# Interface chemistry of a minibinder designed against indole-3-glycerol-phosphate synthase

Target sequence: MIILGHKFFEHEKLYTVSSFEQIKNTPTNSTLLLNFQETDILNFIKDLKENSISFALEVQSIKELIFANSFGAKFILIEEFLAIDAQKIANEYLFDSKILVKINSEEEIEKFALLGIDGVVFNEAIC

Starting binder sequence: SPERIVALIQRMLARLARIPPGSPAYAEILAMIERAIEMFEGGEPEEEVEAQIQQVQRALRRQ

In silico complex, binder last:
């Protein structure tokens, strides 16, 4: 299970950006965090891929999840209400992208581990 | 359905081809796929075959 942003583990941080210009303010070789619903997101993803920059995508639907995997997102961040369906689809279609559920407390780690979710992310990992 | 199970097995075999054939992971996952095929051809209940397939899917996604 992947766990991002917990104080007991050294983990990569996800750096929120909405434009190519904002990348200069992020650590070298960091994973960027994009929101699927941002304006002009497809062109931004294309630029990231051309430059071999790792990115995560926050999505709000199964449709967006499917597109996020096709775009080559390293991580797909979701809310809890999508977790069961998202993980089922990711397993059935053998996604390369890992599914991360956004959580607020340590008690949720066991819950999603028992559900077989790829991982979880605390807000502390989101910069 | 039997058609869905065949499609899942074909997808798992296609994904296995991305793993180096000499690796321990390749041998382990191939054996798991072969067990799923044996269960399917042997007439095991579809939910038992699907449970084995789910284990293979999880193993492949850890690679």
């Amino acid at each position: 299970m992947i766990i991002l942003g917990h104080k007991f583990f050294e983990h990569e941080k996800l750096y929120t950006v909405s434009s190519f210009e904002q990348i200069k303010n992020t650590p070298t070789n960091s994973t960027l965090l994009l929101n699927f619903q941002e304006t002009d997101i497809l062109n931004f993803i294309k630029d990231l891929k051309e430059n071999s920059i790792s990115f995560a995508l926050e999505v709000q639907s199964i449709k967006e999840l499917i597109f996020a995997n096709s775009f080559g997102a390293k991580f797909i961040l979701i809310e809890e209400f999508l977790a069961i369906d998202a993980q089922k689809i990711a397993n059935e279609y053998l996604f390369d992208s890992k599914i991360l559920v956004k959580i607020n407390s340590e008690e949720e780690i066991e819950k999603f581990a028992l559900l077989g979710i790829d991982g979880v992310v605390f807000n502390e990992a989101i910069c | 359905s039997p058609e869905r199970i065949v499609a899942l097995i074909q997808r798992m075999l296609a994904r296995l081809a991305r793993i180096p054939p000499g690796s321990p992971a390749y041998a382990e996952i191939l054996a798991m796929i072969e067990r799923a095929i044996e269960m399917f051809e042997g007439g095991e209940p579809e939910e038992e075959v699907e449970a084995q397939i789910q284990q293979v899917q999880r193993a492949l996604r850890r690679q």

The target was indole-3-glycerol-phosphate synthase from an unclassified Sulfurospirillum, possibly a single domain of it. The site centred on the target's helical residues A90, N91, E92 and Y93 and the following loop of L94, F95, D96 and S97, with K98 and D118 nearby. All structures and binding effects described here were predicted by computation, and none was measured.

The binder was a helical protein of 63 residues, and every change was made in it. In its first helix, R4 formed a salt bridge with target E92, L8 rested against that glutamate, and R11 hydrogen-bonded to its backbone while touching target Y93 and L94. Binder R15 and R18 paired with target D96, and R15 also contacted target L94. In the third helix, Q57 and L60 lay against target L94, while R61 hydrogen-bonded to the surrounding target backbone and formed a salt bridge with target D118.

## Trial 1. Positions 8, 18 and 62

The variant with L to I at position 8, R to Q at position 18 and R to E at position 62 looked, in prediction, like a far worse binder than the starting design, which was retained. It could not be placed reliably on the target.

Previously, L8 had rested on target E92, R18 had paired with target D96, and R62 had only grazed target K98. Replacing both arginines made the binder more negative, which probably suited this acidic site poorly, although no single change could be blamed.

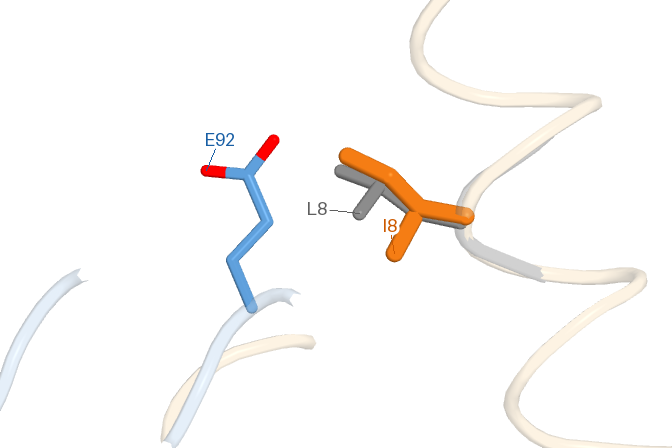
L to I at position 8 near target E92, with the variant overlaid on the earlier pose, the old side chain in gray, the new in orange and the target residue in blue. The close-ups each come from a single predicted structure, whose polar contacts are dashed; the description keeps to bonds found in a majority of the models.

## Trial 2. Position 54

The change of Q to L at position 54 was predicted to enhance affinity, and the variant became the best design so far. The glutamine, in the third helix, had made no lasting contact with the target. Leucine packed against target N91, and binder Q57 gained a hydrogen bond to the backbone of that same residue. A nonpolar side chain here may have helped seat the third helix against the target.

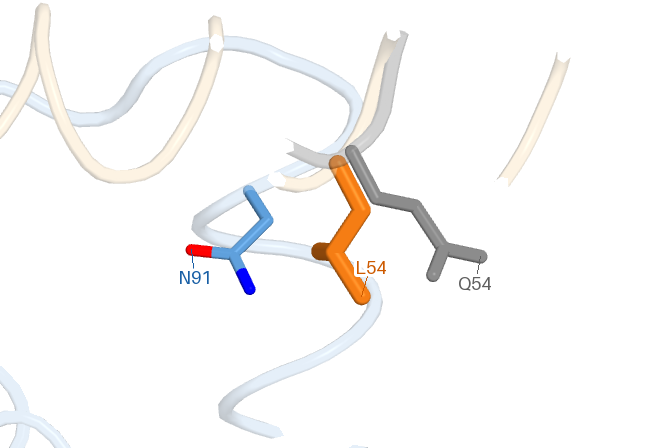
Q to L at position 54, shown with target N91.

## Trial 3. Position 15

For R to K at position 15, the computed consequence was that binding held, and the best design so far stayed in place. Like arginine, lysine lay along target L94 and formed a salt bridge with target D96. It also hydrogen-bonded to the L94 backbone, while binder L54 lost its contact with target N91. Both side chains carry a positive charge on an aliphatic stem, which probably explained the tolerance.

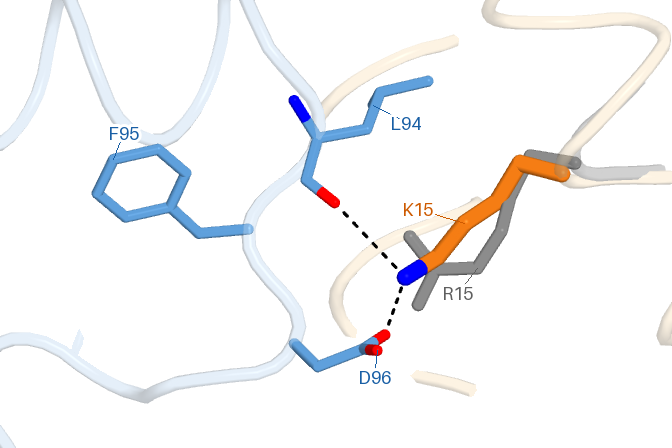
R to K at position 15, shown with target L94, F95 and D96.

## Trial 4. Positions 49 and 57

The reading of V to I at position 49 with Q to R at position 57 was a large predicted loss of affinity, and both changes were dropped. No dependable binding arrangement emerged.

V49 had not engaged the target, whereas Q57 had fitted against target N91 and L94 and hydrogen-bonded to the N91 backbone. A longer, charged residue at position 57, one turn from binder R61, seemed the likelier cause, but it was not tested alone.

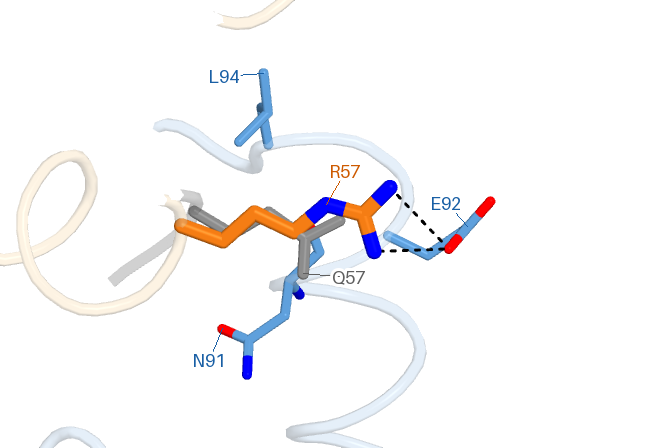
Q to R at position 57, shown with target N91, E92 and L94.

## Trial 5. Position 15

With R to Q at position 15, the modelled variant looked like a far worse binder than the best design so far and was discarded. Its position on the target was uncertain. Arginine had covered target L94 and paired with target D96, and the shorter, neutral glutamine could not form that salt bridge. Set beside the tolerated lysine, this suggested that position 15 needed positive charge with enough reach.

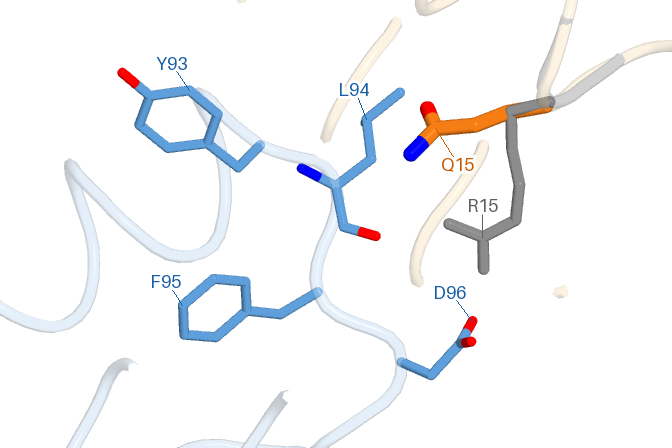
R to Q at position 15, overlaid on the earlier pose with target Y93, L94, F95 and D96.

## Trial 6. Positions 11, 15 and 61

The variant combining R to M at position 11, R to Y at position 15 and R to S at position 61 was classed by prediction as strongly affinity-lowering. It had no convincing placement and was not kept.

The changes removed the arginines that met target E92 and Y93 (R11), L94 and D96 (R15), and the loop backbone and D118 (R61). None of the replacements was charged, and serine was presumably too short to span the contacts of R61. Their separate costs could not be resolved.

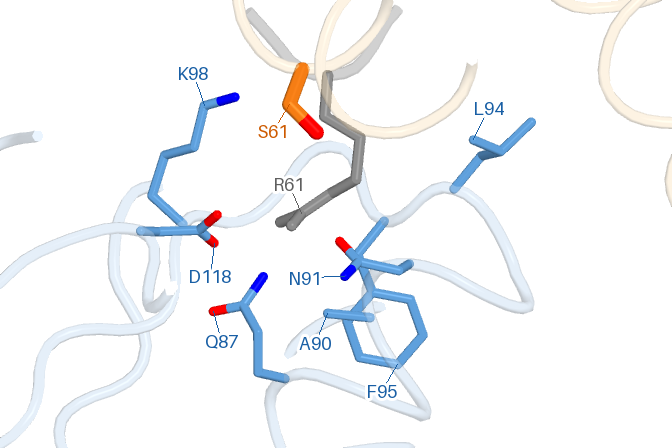
R to S at position 61, overlaid on the earlier pose with target residues including A90, N91, L94, F95 and D118.

## Trial 7. Positions 8 and 50

When L to Q at position 8 was combined with E to Q at position 50, predicted binding improved, and both changes were carried forward. Q8 preserved the packing that leucine had made against target E92 and added a hydrogen bond to it. Binder R11 gained a salt bridge with E92, although binder Q57 lost its hydrogen bond to the target N91 backbone.

An amide is a plausible partner for a carboxylate, since it can donate a hydrogen bond where leucine cannot. Position 50 made no persistent contact before or after, but removing its negative charge may also have helped near an acidic site.

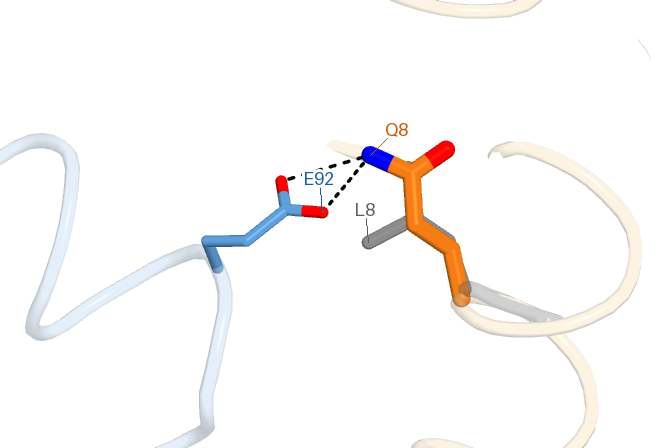
L to Q at position 8, shown with target E92.

## Trial 8. Positions 15 and 55

For R to K at position 15 with Q to P at position 55, the prediction suggested no real difference in affinity, and neither change was adopted. K15 maintained the contacts with target L94 and D96, except for the hydrogen bond to the L94 backbone, and binder L54 no longer touched target N91. Position 55 stayed out of the interface. Proline usually disturbs a helix, so its apparent tolerance in the third helix deserved caution.

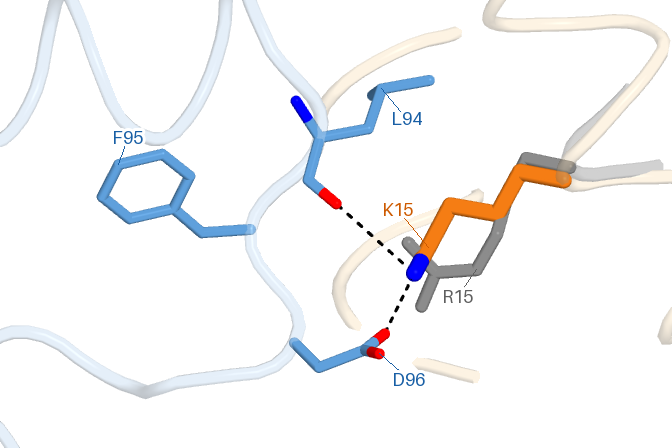
R to K at position 15, beside target L94, F95 and D96.

## Trial 9. Position 11

The variant with R to H at position 11 appeared in the models to be a much poorer binder than the best design so far, and arginine was retained. Histidine packed against target Y93 and L94 but lost both the salt bridge to target E92 and the hydrogen bond to its backbone. Because this change was made alone, it indicated that packing by a shorter, mostly neutral side chain could not replace the polar contacts of arginine.

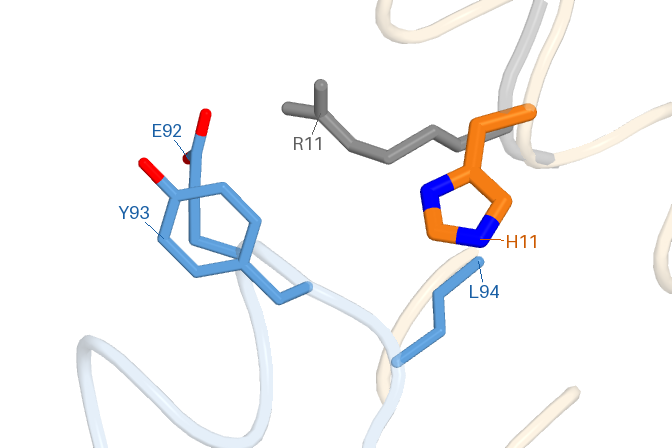
R to H at position 11, shown with target E92, Y93 and L94.

## Trial 10. Positions 18 and 57

The pairing of R to L at position 18 with Q to M at position 57 was predicted to lower affinity sharply and was set aside. The complex could not be modelled with confidence. Leucine could not reproduce the salt bridge from R18 to target D96. Methionine might have packed against target N91 and L94 as Q57 had, but it lacked the amide, and either change could have contributed.

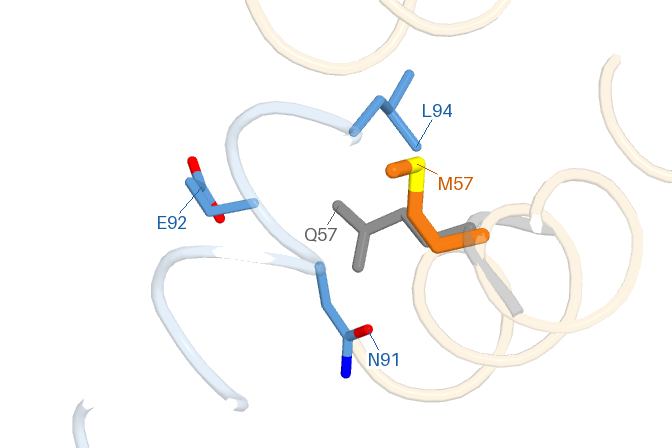
Q to M at position 57, overlaid on the earlier pose with target N91, E92 and L94.

## Trial 11. Positions 5 and 15

After I to V at position 5 and R to K at position 15, computed binding held, and the best design so far was unchanged. Neither residue at position 5, in the first helix, engaged the target steadily. K15 reproduced the packing and backbone hydrogen bond at target L94 and the salt bridge with target D96, consistent with both changes being conservative.

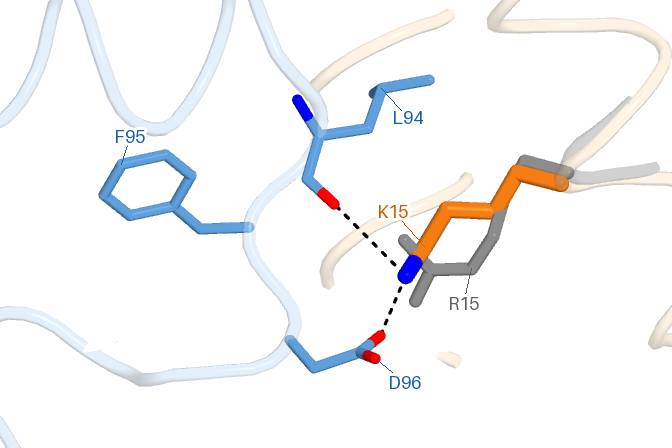
R to K at position 15, with the target loop residues L94, F95 and D96.

## Trial 12. Position 15

The change of R to K at position 15, now made alone in the design carrying Q8 and Q50, was read as making no real difference to predicted affinity. It was not carried forward. Lysine again matched the contacts of arginine with target L94 and D96, and binder R61 gained packing against target N91 without evident benefit.

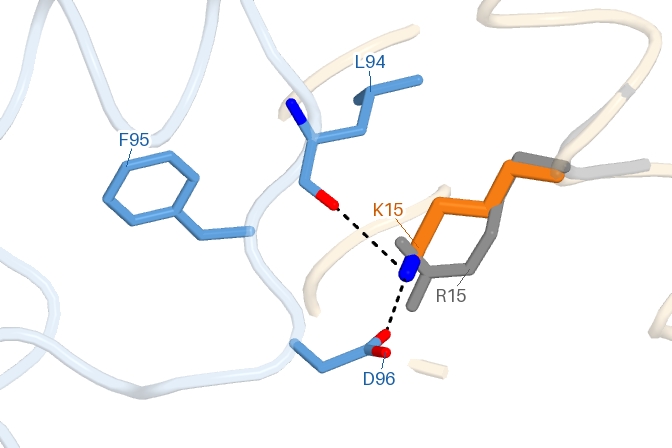
R to K at position 15, drawn against target L94, F95 and D96.

## Trial 13. Position 18

The variant with R to V at position 18 looked computationally like a far weaker binder than the best design so far and was rejected. The salt bridge to target D96 disappeared, and the short, nonpolar valine found no stable contact in its place.

This trial isolated position 18 and suggested that binder R15 alone was an insufficient partner for D96. Valine also favors helices less than arginine does, but loss of the charge pair offered an explanation shared with trials 1 and 10.

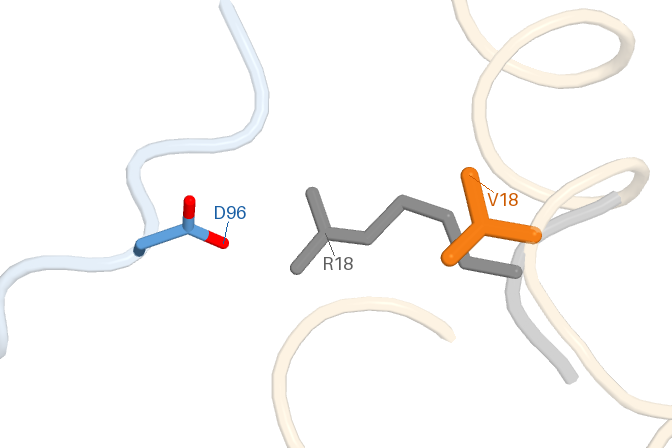
R to V at position 18, shown with target D96.

## Trial 14. Positions 18 and 61

The variant with R to E at position 18 and R to Y at position 61 was classed as severely affinity-lowering in the predictions. It had no well-defined bound position and was dropped.

Glutamate put a negative charge where R18 had paired with target D96, probably causing repulsion. Tyrosine could not replace the salt bridge from R61 to target D118, and its rigid ring was unlikely to reproduce the hydrogen bonds to target N91 and the F95 and S97 backbone. The share due to position 61 remained unknown.

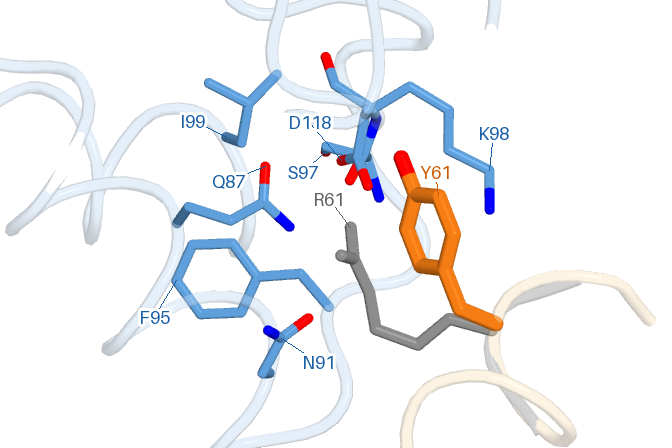
R to Y at position 61, overlaid on the earlier pose with target residues including N91, F95, S97, K98 and D118.

## Trial 15. Positions 5, 15 and 55

With I to V at position 5, R to K at position 15 and Q to P at position 55, modelled binding held, and the best design so far was kept. K15 preserved the interactions with target L94 and D96, while positions 5 and 55 remained uninvolved. The changes tolerated in trials 8 and 11 were thus also tolerated together.

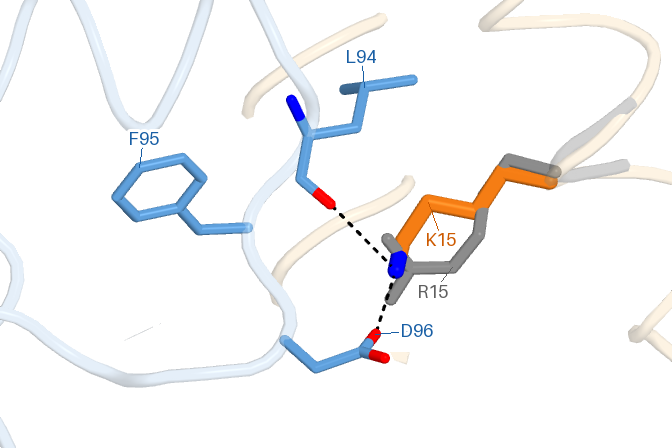
R to K at position 15, next to target L94, F95 and D96.

## Trial 16. Positions 13, 41 and 42

The reading of L to R at position 13, E to A at position 41 and G to A at position 42 was a predicted gain in affinity, and all three changes were adopted. None of these positions, in the first and second helices, touched the target consistently before or after, so the contacts did not explain the result. A more positive net charge or a steadier second helix, with alanine replacing glycine, may have contributed.

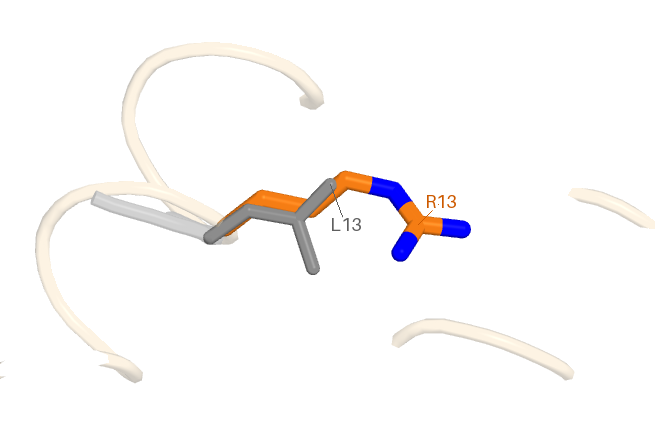
L to R at position 13, with no target residue near enough to be drawn.

## The final design and what the target favors

The design from trial 16 was the best overall, and its sequence was: SPERIVAQIQRMRARLARIPPGSPAYAEILAMIERAIEMFAAGEPEEEVQAQILQVQRALRRQ

It differed from the start by Q8, R13, A41, A42, Q50 and L54. It was predicted to bind far better, with a confidently modelled interface.

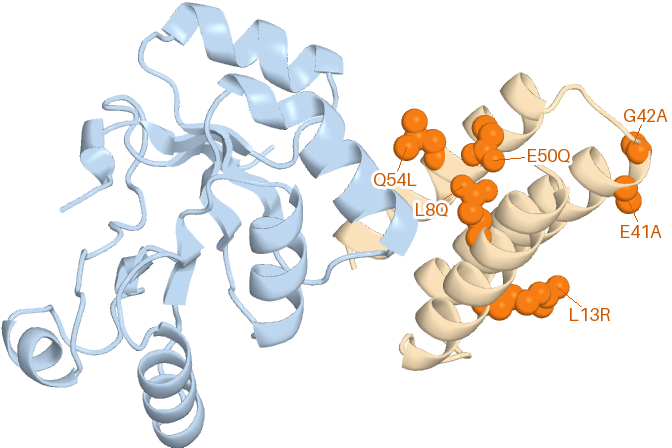
The whole final complex, with the target in pale blue, the binder in pale orange and the side chains that differ from the start as orange spheres.

The predictions favored a first helix that presented long, positive side chains to the target's acidic residues. The clearest evidence supported arginine at position 11 for target E92, arginine or lysine at position 15 for target L94 and D96, and arginine at position 18 for D96. Binder R4 and Q8 completed the contacts around target E92, although R4 was never varied and Q8 arrived with another change.

On the third helix, the predictions favored leucine at position 54 against target N91. Binder Q57 and L60 covered target L94, and R61 reached the target's loop backbone and D118. These three appeared worth preserving, with the caveat that L60 was untested and the others were changed only in combinations.

Away from the interface, the favored variants removed negative charge or added positive charge, though that effect was never isolated. The main thing to avoid was giving up the positive charge at position 11, 15 or 18, since every variant that did so was predicted to bind far worse.